Mutants of a minibinder against Staphylococcus aureus dihydrofolate reductase

The target is dihydrofolate reductase from Staphylococcus aureus: TLSILVAHDLQRVIGFENQLPWHLPNDLKHVKKLSTGHTLVMGRKTFESIGKPLPNRRNVVLTSDTSFNVEGVDVIHSIEDIYQLPGHVFIFGGQTLFEEMIDKVDDMYITVIEGKFRGDTFFPPYTFEDWEVASSVEGKLDEKNTIPHTFLHLIRKK

The starting binder, and first parent, is: MFSFEFFLLVQGDNTEEGKQLRKVVRAIRKLFIYIELSLPSLSSSSPKKKIKFFERVFELLQEIIKETKKYIEVVEKQ

All structures and binding outcomes here are computed predictions, not laboratory measurements.

What happens when the binder takes F4Y, R22K and S38D? F4, in helix 1, rests against target L141, D142 and T146, while R22 and S38, in helix 2, have no steady partners. The mutant scores far below the parent and is dropped. Y4 adds hydrogen bonds to the target backbone at D142 and E143, K22 pairs with target E138, and D38 bonds to target T127. However, binder R26 and R29 stop packing against E138, and Q11 against target L141, losses that may outweigh the gains.

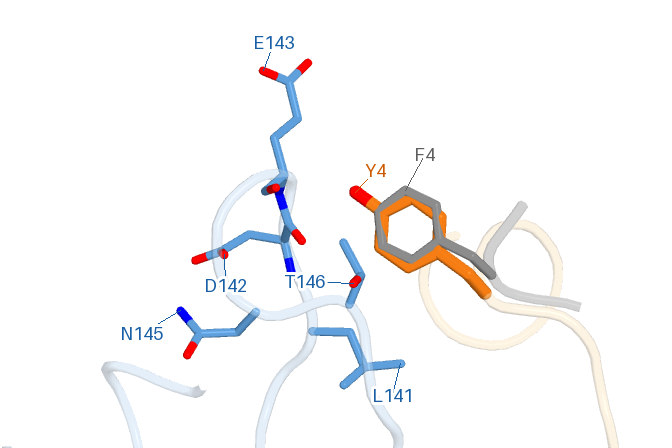
F4Y beside target L141, D142, E143 and T146, with the old side chain gray, the new one orange and target residues blue. Here and below, any dashes link polar atoms that lie close in one sampled model; some don't hold up in repeat predictions, and the text doesn't count them.

How does Q11E fare alone? Q11, in helix 1, touches target K140 and L141 and hydrogen-bonds to the L141 backbone. Predicted affinity decreases, so the parent stays. E11 forms a salt bridge with K140 but loses the backbone bond. Glutamate lacks glutamine's hydrogen-bond donor, and the charge pair is probably a poor substitute.

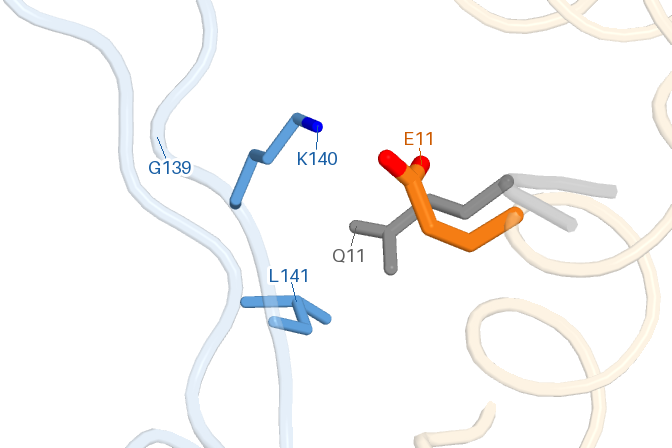
Q11E beside target G139, K140 and L141.

What about F4Y with R26T and K52R? F4 lies against target L141, D142 and T146, R26 in helix 2 forms a salt bridge with target E138, and K52 in helix 3 touches target E129. This mutant scores slightly above the parent and replaces it. Y4 again bonds to the target backbone at D142 and E143, T26 hydrogen-bonds to E138, and R52 gains a salt bridge with E129. Adding polar contacts without losses elsewhere may explain the gain, though no single mutation can be credited.

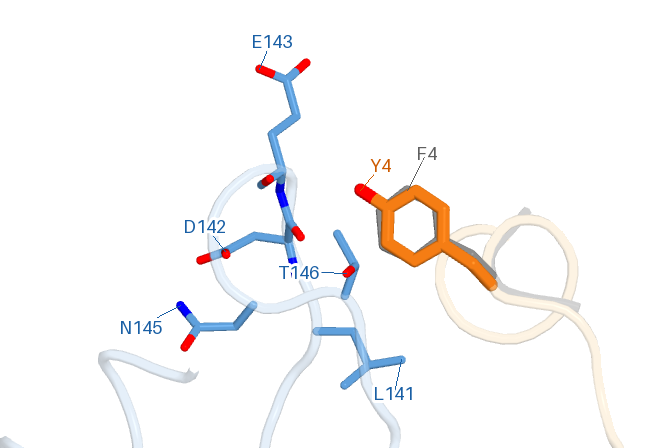
F4Y with target L141, D142, E143, N145 and T146.

What do R29N, I33R and R52N do together? In helix 2, R29 bridges target E114 and E138 and bonds to the target's H149 backbone, while I33 sits against target V112 and E114. R52 pairs with target E129. The combination is predicted to be severely damaging and is discarded. The binder cannot be placed reliably, so its new contacts are unknown. Plausibly, removing salt bridges while putting a charge beside nonpolar V112 costs too much.

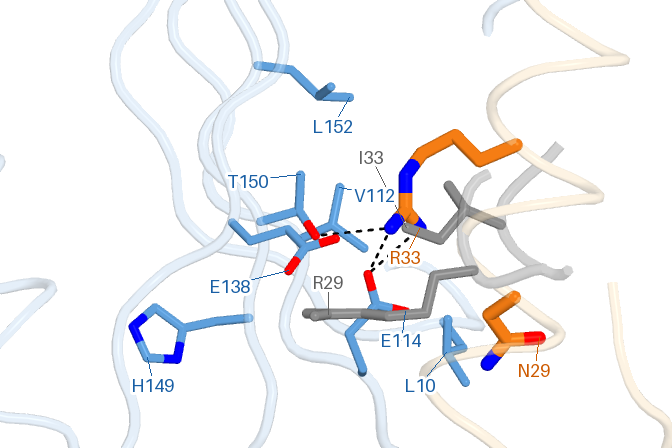
I33R and R29N with target V112, E114, E138 and H149.

How does the binder respond to F7Y, Q11F and K49R? F7, in helix 1, contacts target L141 and P148, Q11 holds the L141 backbone, and K49, in helix 3, has no steady partner. The mutant underperforms in silico and is not kept. Y7 retains the old contacts and R49 reaches target E129 and D130, but F11 only grazes target E138, and binder Y4 loses much of its hold. As with Q11E, losing glutamine's backbone bond is a likely contributor.

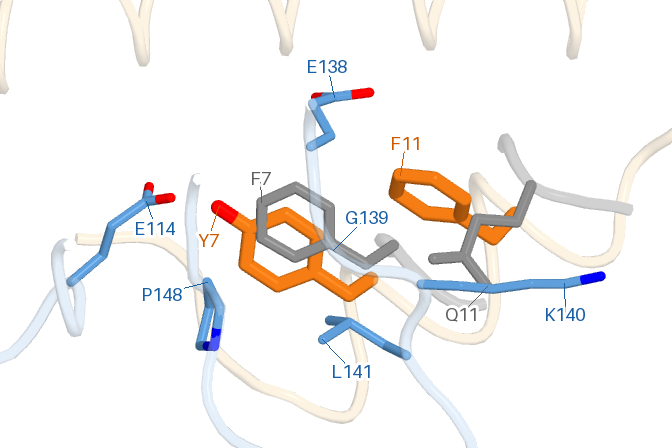
F7Y and Q11F with target E138, K140, L141 and P148.

What follows from I33H, E36V and P40Y, all in helix 2? I33 meets target V112 and E114, E36 lies against target L10 and pairs with target K116, and P40 brushes target R12. Predicted affinity decreases sharply, and the parent stands. No dependable binding arrangement emerges. A polar ring at 33 or a shorter, uncharged side chain at 36 could be responsible, but the effects cannot be separated.

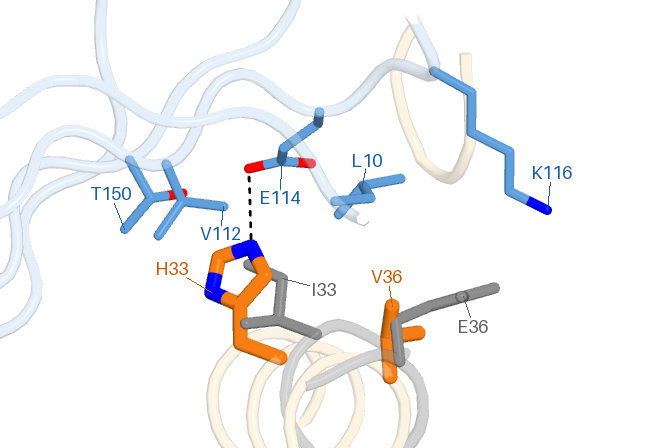
I33H and E36V with target L10, V112, E114 and K116.

What is the effect of M1K, S38T and P40E? M1, at the binder's tip, has no steady contact, while S38 and P40 just reach target F128 and R12, respectively. These mutations are expected to hurt greatly and are left behind. The binder's placement becomes uncertain, which such slight original contacts do not explain.

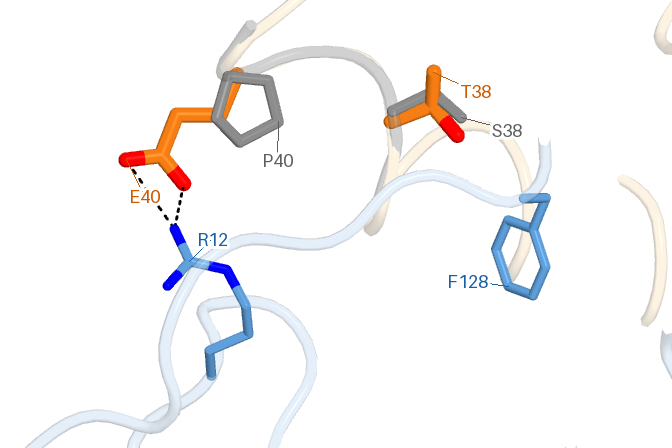
P40E and S38T with target R12 and F128.

Where does a mutant with F7L, R29M and E36Y rank? F7 touches target L141 and P148, R29 bridges target E114 and E138, and E36 meets target L10 and K116. It scores far below the parent, which is retained. L7 and Y36 keep the same neighbors, but M29 merely touches E114, and binder Y4 and F32 also lose contacts. Removing the positive charge between two target glutamates is the likeliest cause.

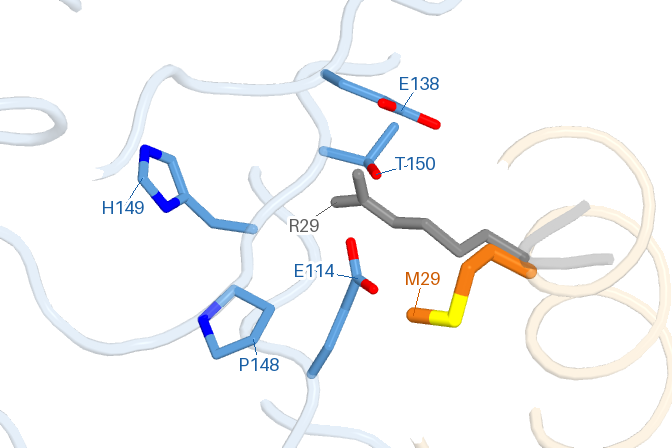
R29M with target E114, E138 and H149.

And if F7L comes with R22K and S38D? F7 rests on target L141 and P148, R22 has no steady partner, and S38 skims target F128. The set is predicted to be advantageous, and this mutant becomes the parent. L7 preserves the nonpolar packing, K22 stays free, and D38 hydrogen-bonds to target T127 and the F128 backbone, although Y4 loses its bond to target E143. Aspartate, a short hydrogen-bond acceptor, seems suited to this loop. R22K and S38D also appeared in the first, low-scoring mutant, so their value apparently depends on the surrounding sequence.

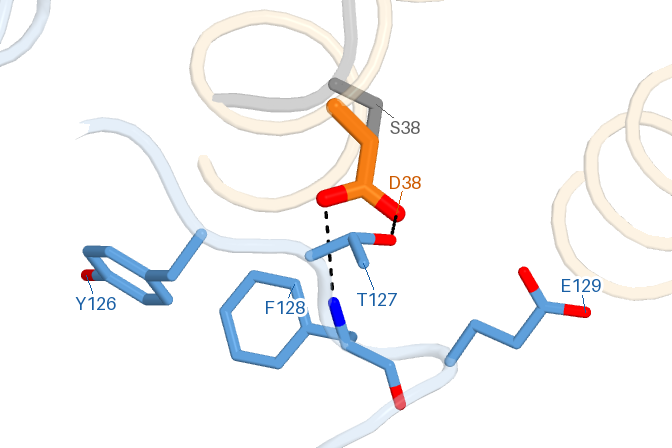
S38D beside target Y126, T127, F128 and E129.

What does F32Y do alone? F32, in helix 2, leans on target L10. Predicted affinity is essentially unchanged, and the parent keeps phenylalanine. Y32 also contacts L10, and its hydroxyl appears to add little. Elsewhere, binder R52 gains packing against target E129 while D38 loses some of its hold on target T127 and F128.

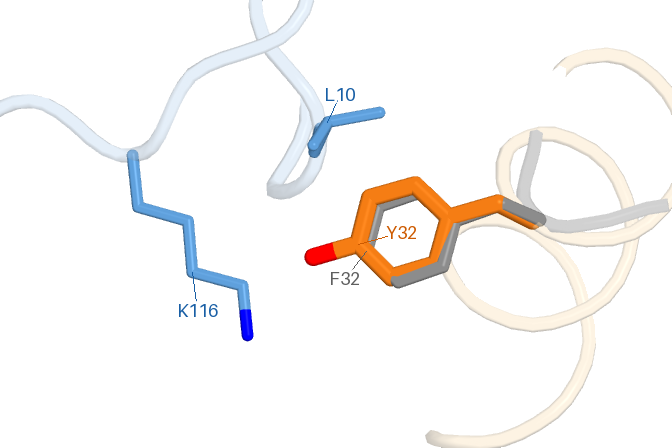
F32Y beside target L10 and K116.

How do T26W, R29K and L37F fare in helix 2? T26 bonds to target E138, R29 bridges target E114 and E138, and L37 nestles among target H8, L10 and F128. The mutant underperforms badly in silico and is dropped. Its modelled position is unreliable. The larger rings may crowd the interface, and lysine, though positive, may not span two glutamates as arginine's broad tip does.

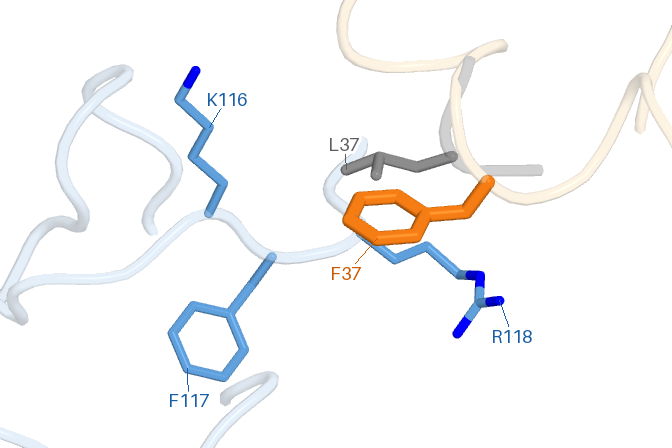
L37F with target K116, F117 and R118, the parent overlaid on the mutant's pose.

What comes of R29M, I33L and L37S? R29 pairs with target E114 and E138, I33 touches target V112 and E114, and L37 contacts target H8, L10 and F128. The trio is predicted to be highly damaging, so the parent remains. No trustworthy contacts can be read from the model. Methionine cannot form salt bridges and serine offers little nonpolar surface, so the result need not reflect on I33L.

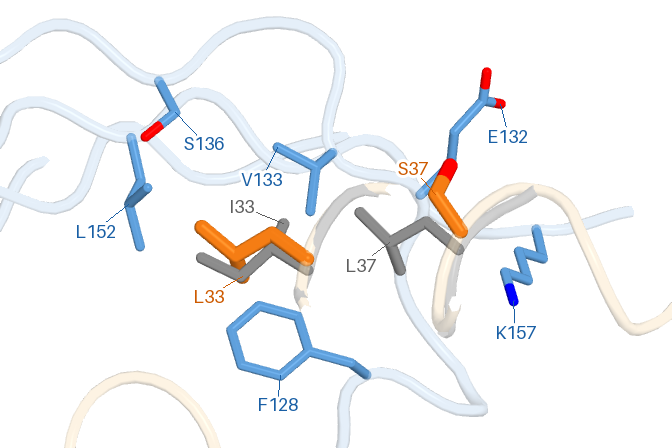
I33L and L37S with target F128, V133 and L152, the parent overlaid on the mutant's pose.

What if L7M, I33H and D38I are combined? L7 touches target L141 and P148, I33 meets target V112 and E114, and D38 bonds to target T127 and F128. Predicted affinity decreases steeply, and none is carried forward. The binder finds no well-defined position. Isoleucine cannot reproduce aspartate's hydrogen bonds, and histidine at 33 is again a suspect.

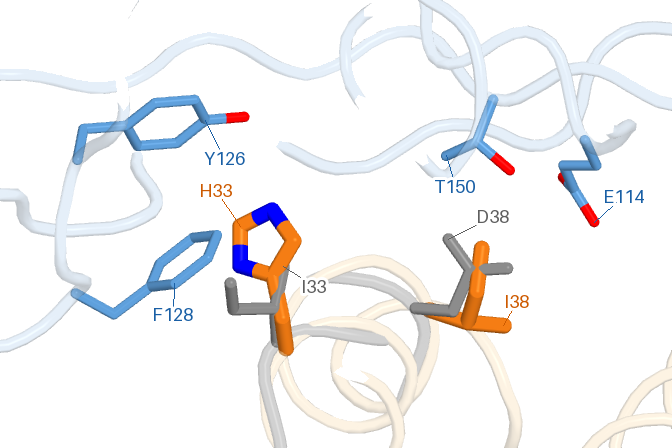
D38I and I33H with target E114, Y126, F128 and T150, the parent overlaid on the mutant's pose.

How does K49R behave by itself? In this parent, K49 touches target E129. The mutation is expected to help slightly and joins the parent. R49 keeps that contact and adds a hydrogen bond to target T127, while binder R52 also settles against E129. Arginine's reach and extra donors probably account for the gain, suggesting that its earlier companions, F7Y and Q11F, held that mutant back.

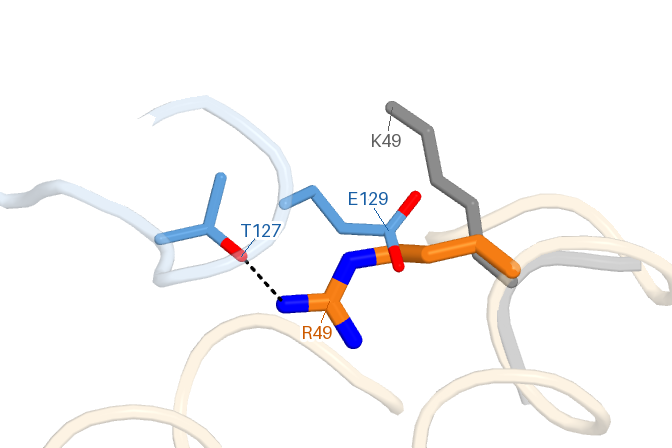
K49R beside target T127 and E129.

What do T26V, R29M and K30E bring to helix 2? T26 bonds to target E138, R29 bridges target E114 and E138, and K30 lightly contacts target S136. The mutant scores far below the parent and is set aside. Its binding geometry is unresolved. Removing both partners of E138 while adding negative charge near an acidic surface is a plausible cause.

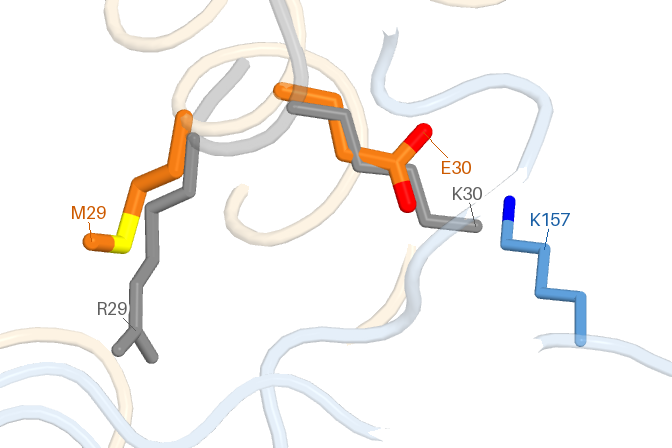
R29M and K30E with target K157, the parent overlaid on the mutant's pose.

What about E36Y with L61S and Q62E? E36 touches target L10 and pairs with target K116, while L61 and Q62, in helix 3, make no steady target contact. The mutations are predicted to be tolerated, scoring about level with the parent, and are not adopted. Y36 lies against L10 and K116, with a hydrogen bond replacing the salt bridge. Binder F32 leaves L10 as binder M1 reaches it. This tolerance strengthens the suspicion that R29M hurt the earlier mutant containing E36Y.

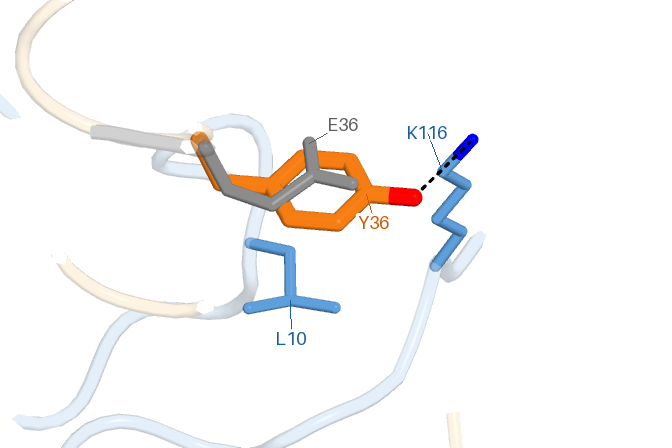
E36Y beside target L10 and K116.

How do K30N, I33M and E36F compare with the parent? K30 grazes target S136, I33 contacts target V112, E114 and T150, and E36 meets target L10 and K116. Predicted affinity holds about steady, and the parent is unchanged. M33 and F36 keep those neighbors, N30 has no steady partner, and binder F32 again leaves L10. Flexible, nonpolar methionine seems able to replace isoleucine, and the salt bridge at 36 appears dispensable when a ring provides packing.

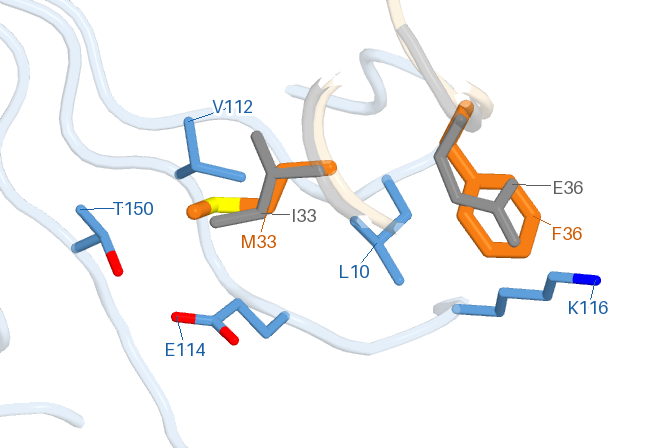
I33M and E36F with target L10, V112, E114, K116 and T150.

Which design comes out best overall? It carries F4Y, F7L, R22K, R26T, S38D, K49R and K52R, scores far above the start, and has a confidently predicted interface: MFSYEFLLLVQGDNTEEGKQLKKVVTAIRKLFIYIELDLPSLSSSSPKRKIRFFERVFELLQEIIKETKKYIEVVEKQ

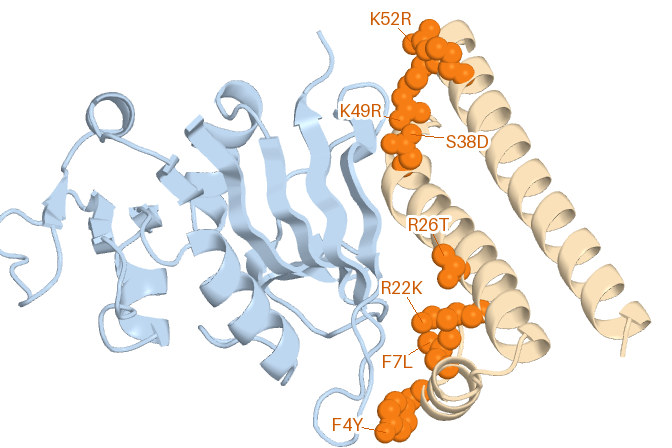
The final complex, with the target pale blue, the binder pale orange and side chains that differ from the start as orange spheres.

What does this target want from a binder? Along helix 2, the predictions favor arginine at 29 between target E114 and E138, supported by a hydrogen-bond donor such as threonine at 26. They favor isoleucine or methionine at 33 against target V112, and leucine at 37 against target H8, L10 and F128. Beside L10 there is more freedom: binder position 32 accepts phenylalanine or tyrosine, and 36 accepts glutamate or either of those rings.

On one flank, the predictions favor tyrosine at 4, leucine at 7 and glutamine at 11, which combine packing and backbone hydrogen bonds around target L141. On the other, they favor aspartate at 38 and arginines at 49 and 52 against the target loop from T127 to E129. They argue against replacing binder Q11 or R29, putting polar or charged residues at 33, or disturbing binder L37 and D38, although only the warning about Q11 is backed by a mutation made alone.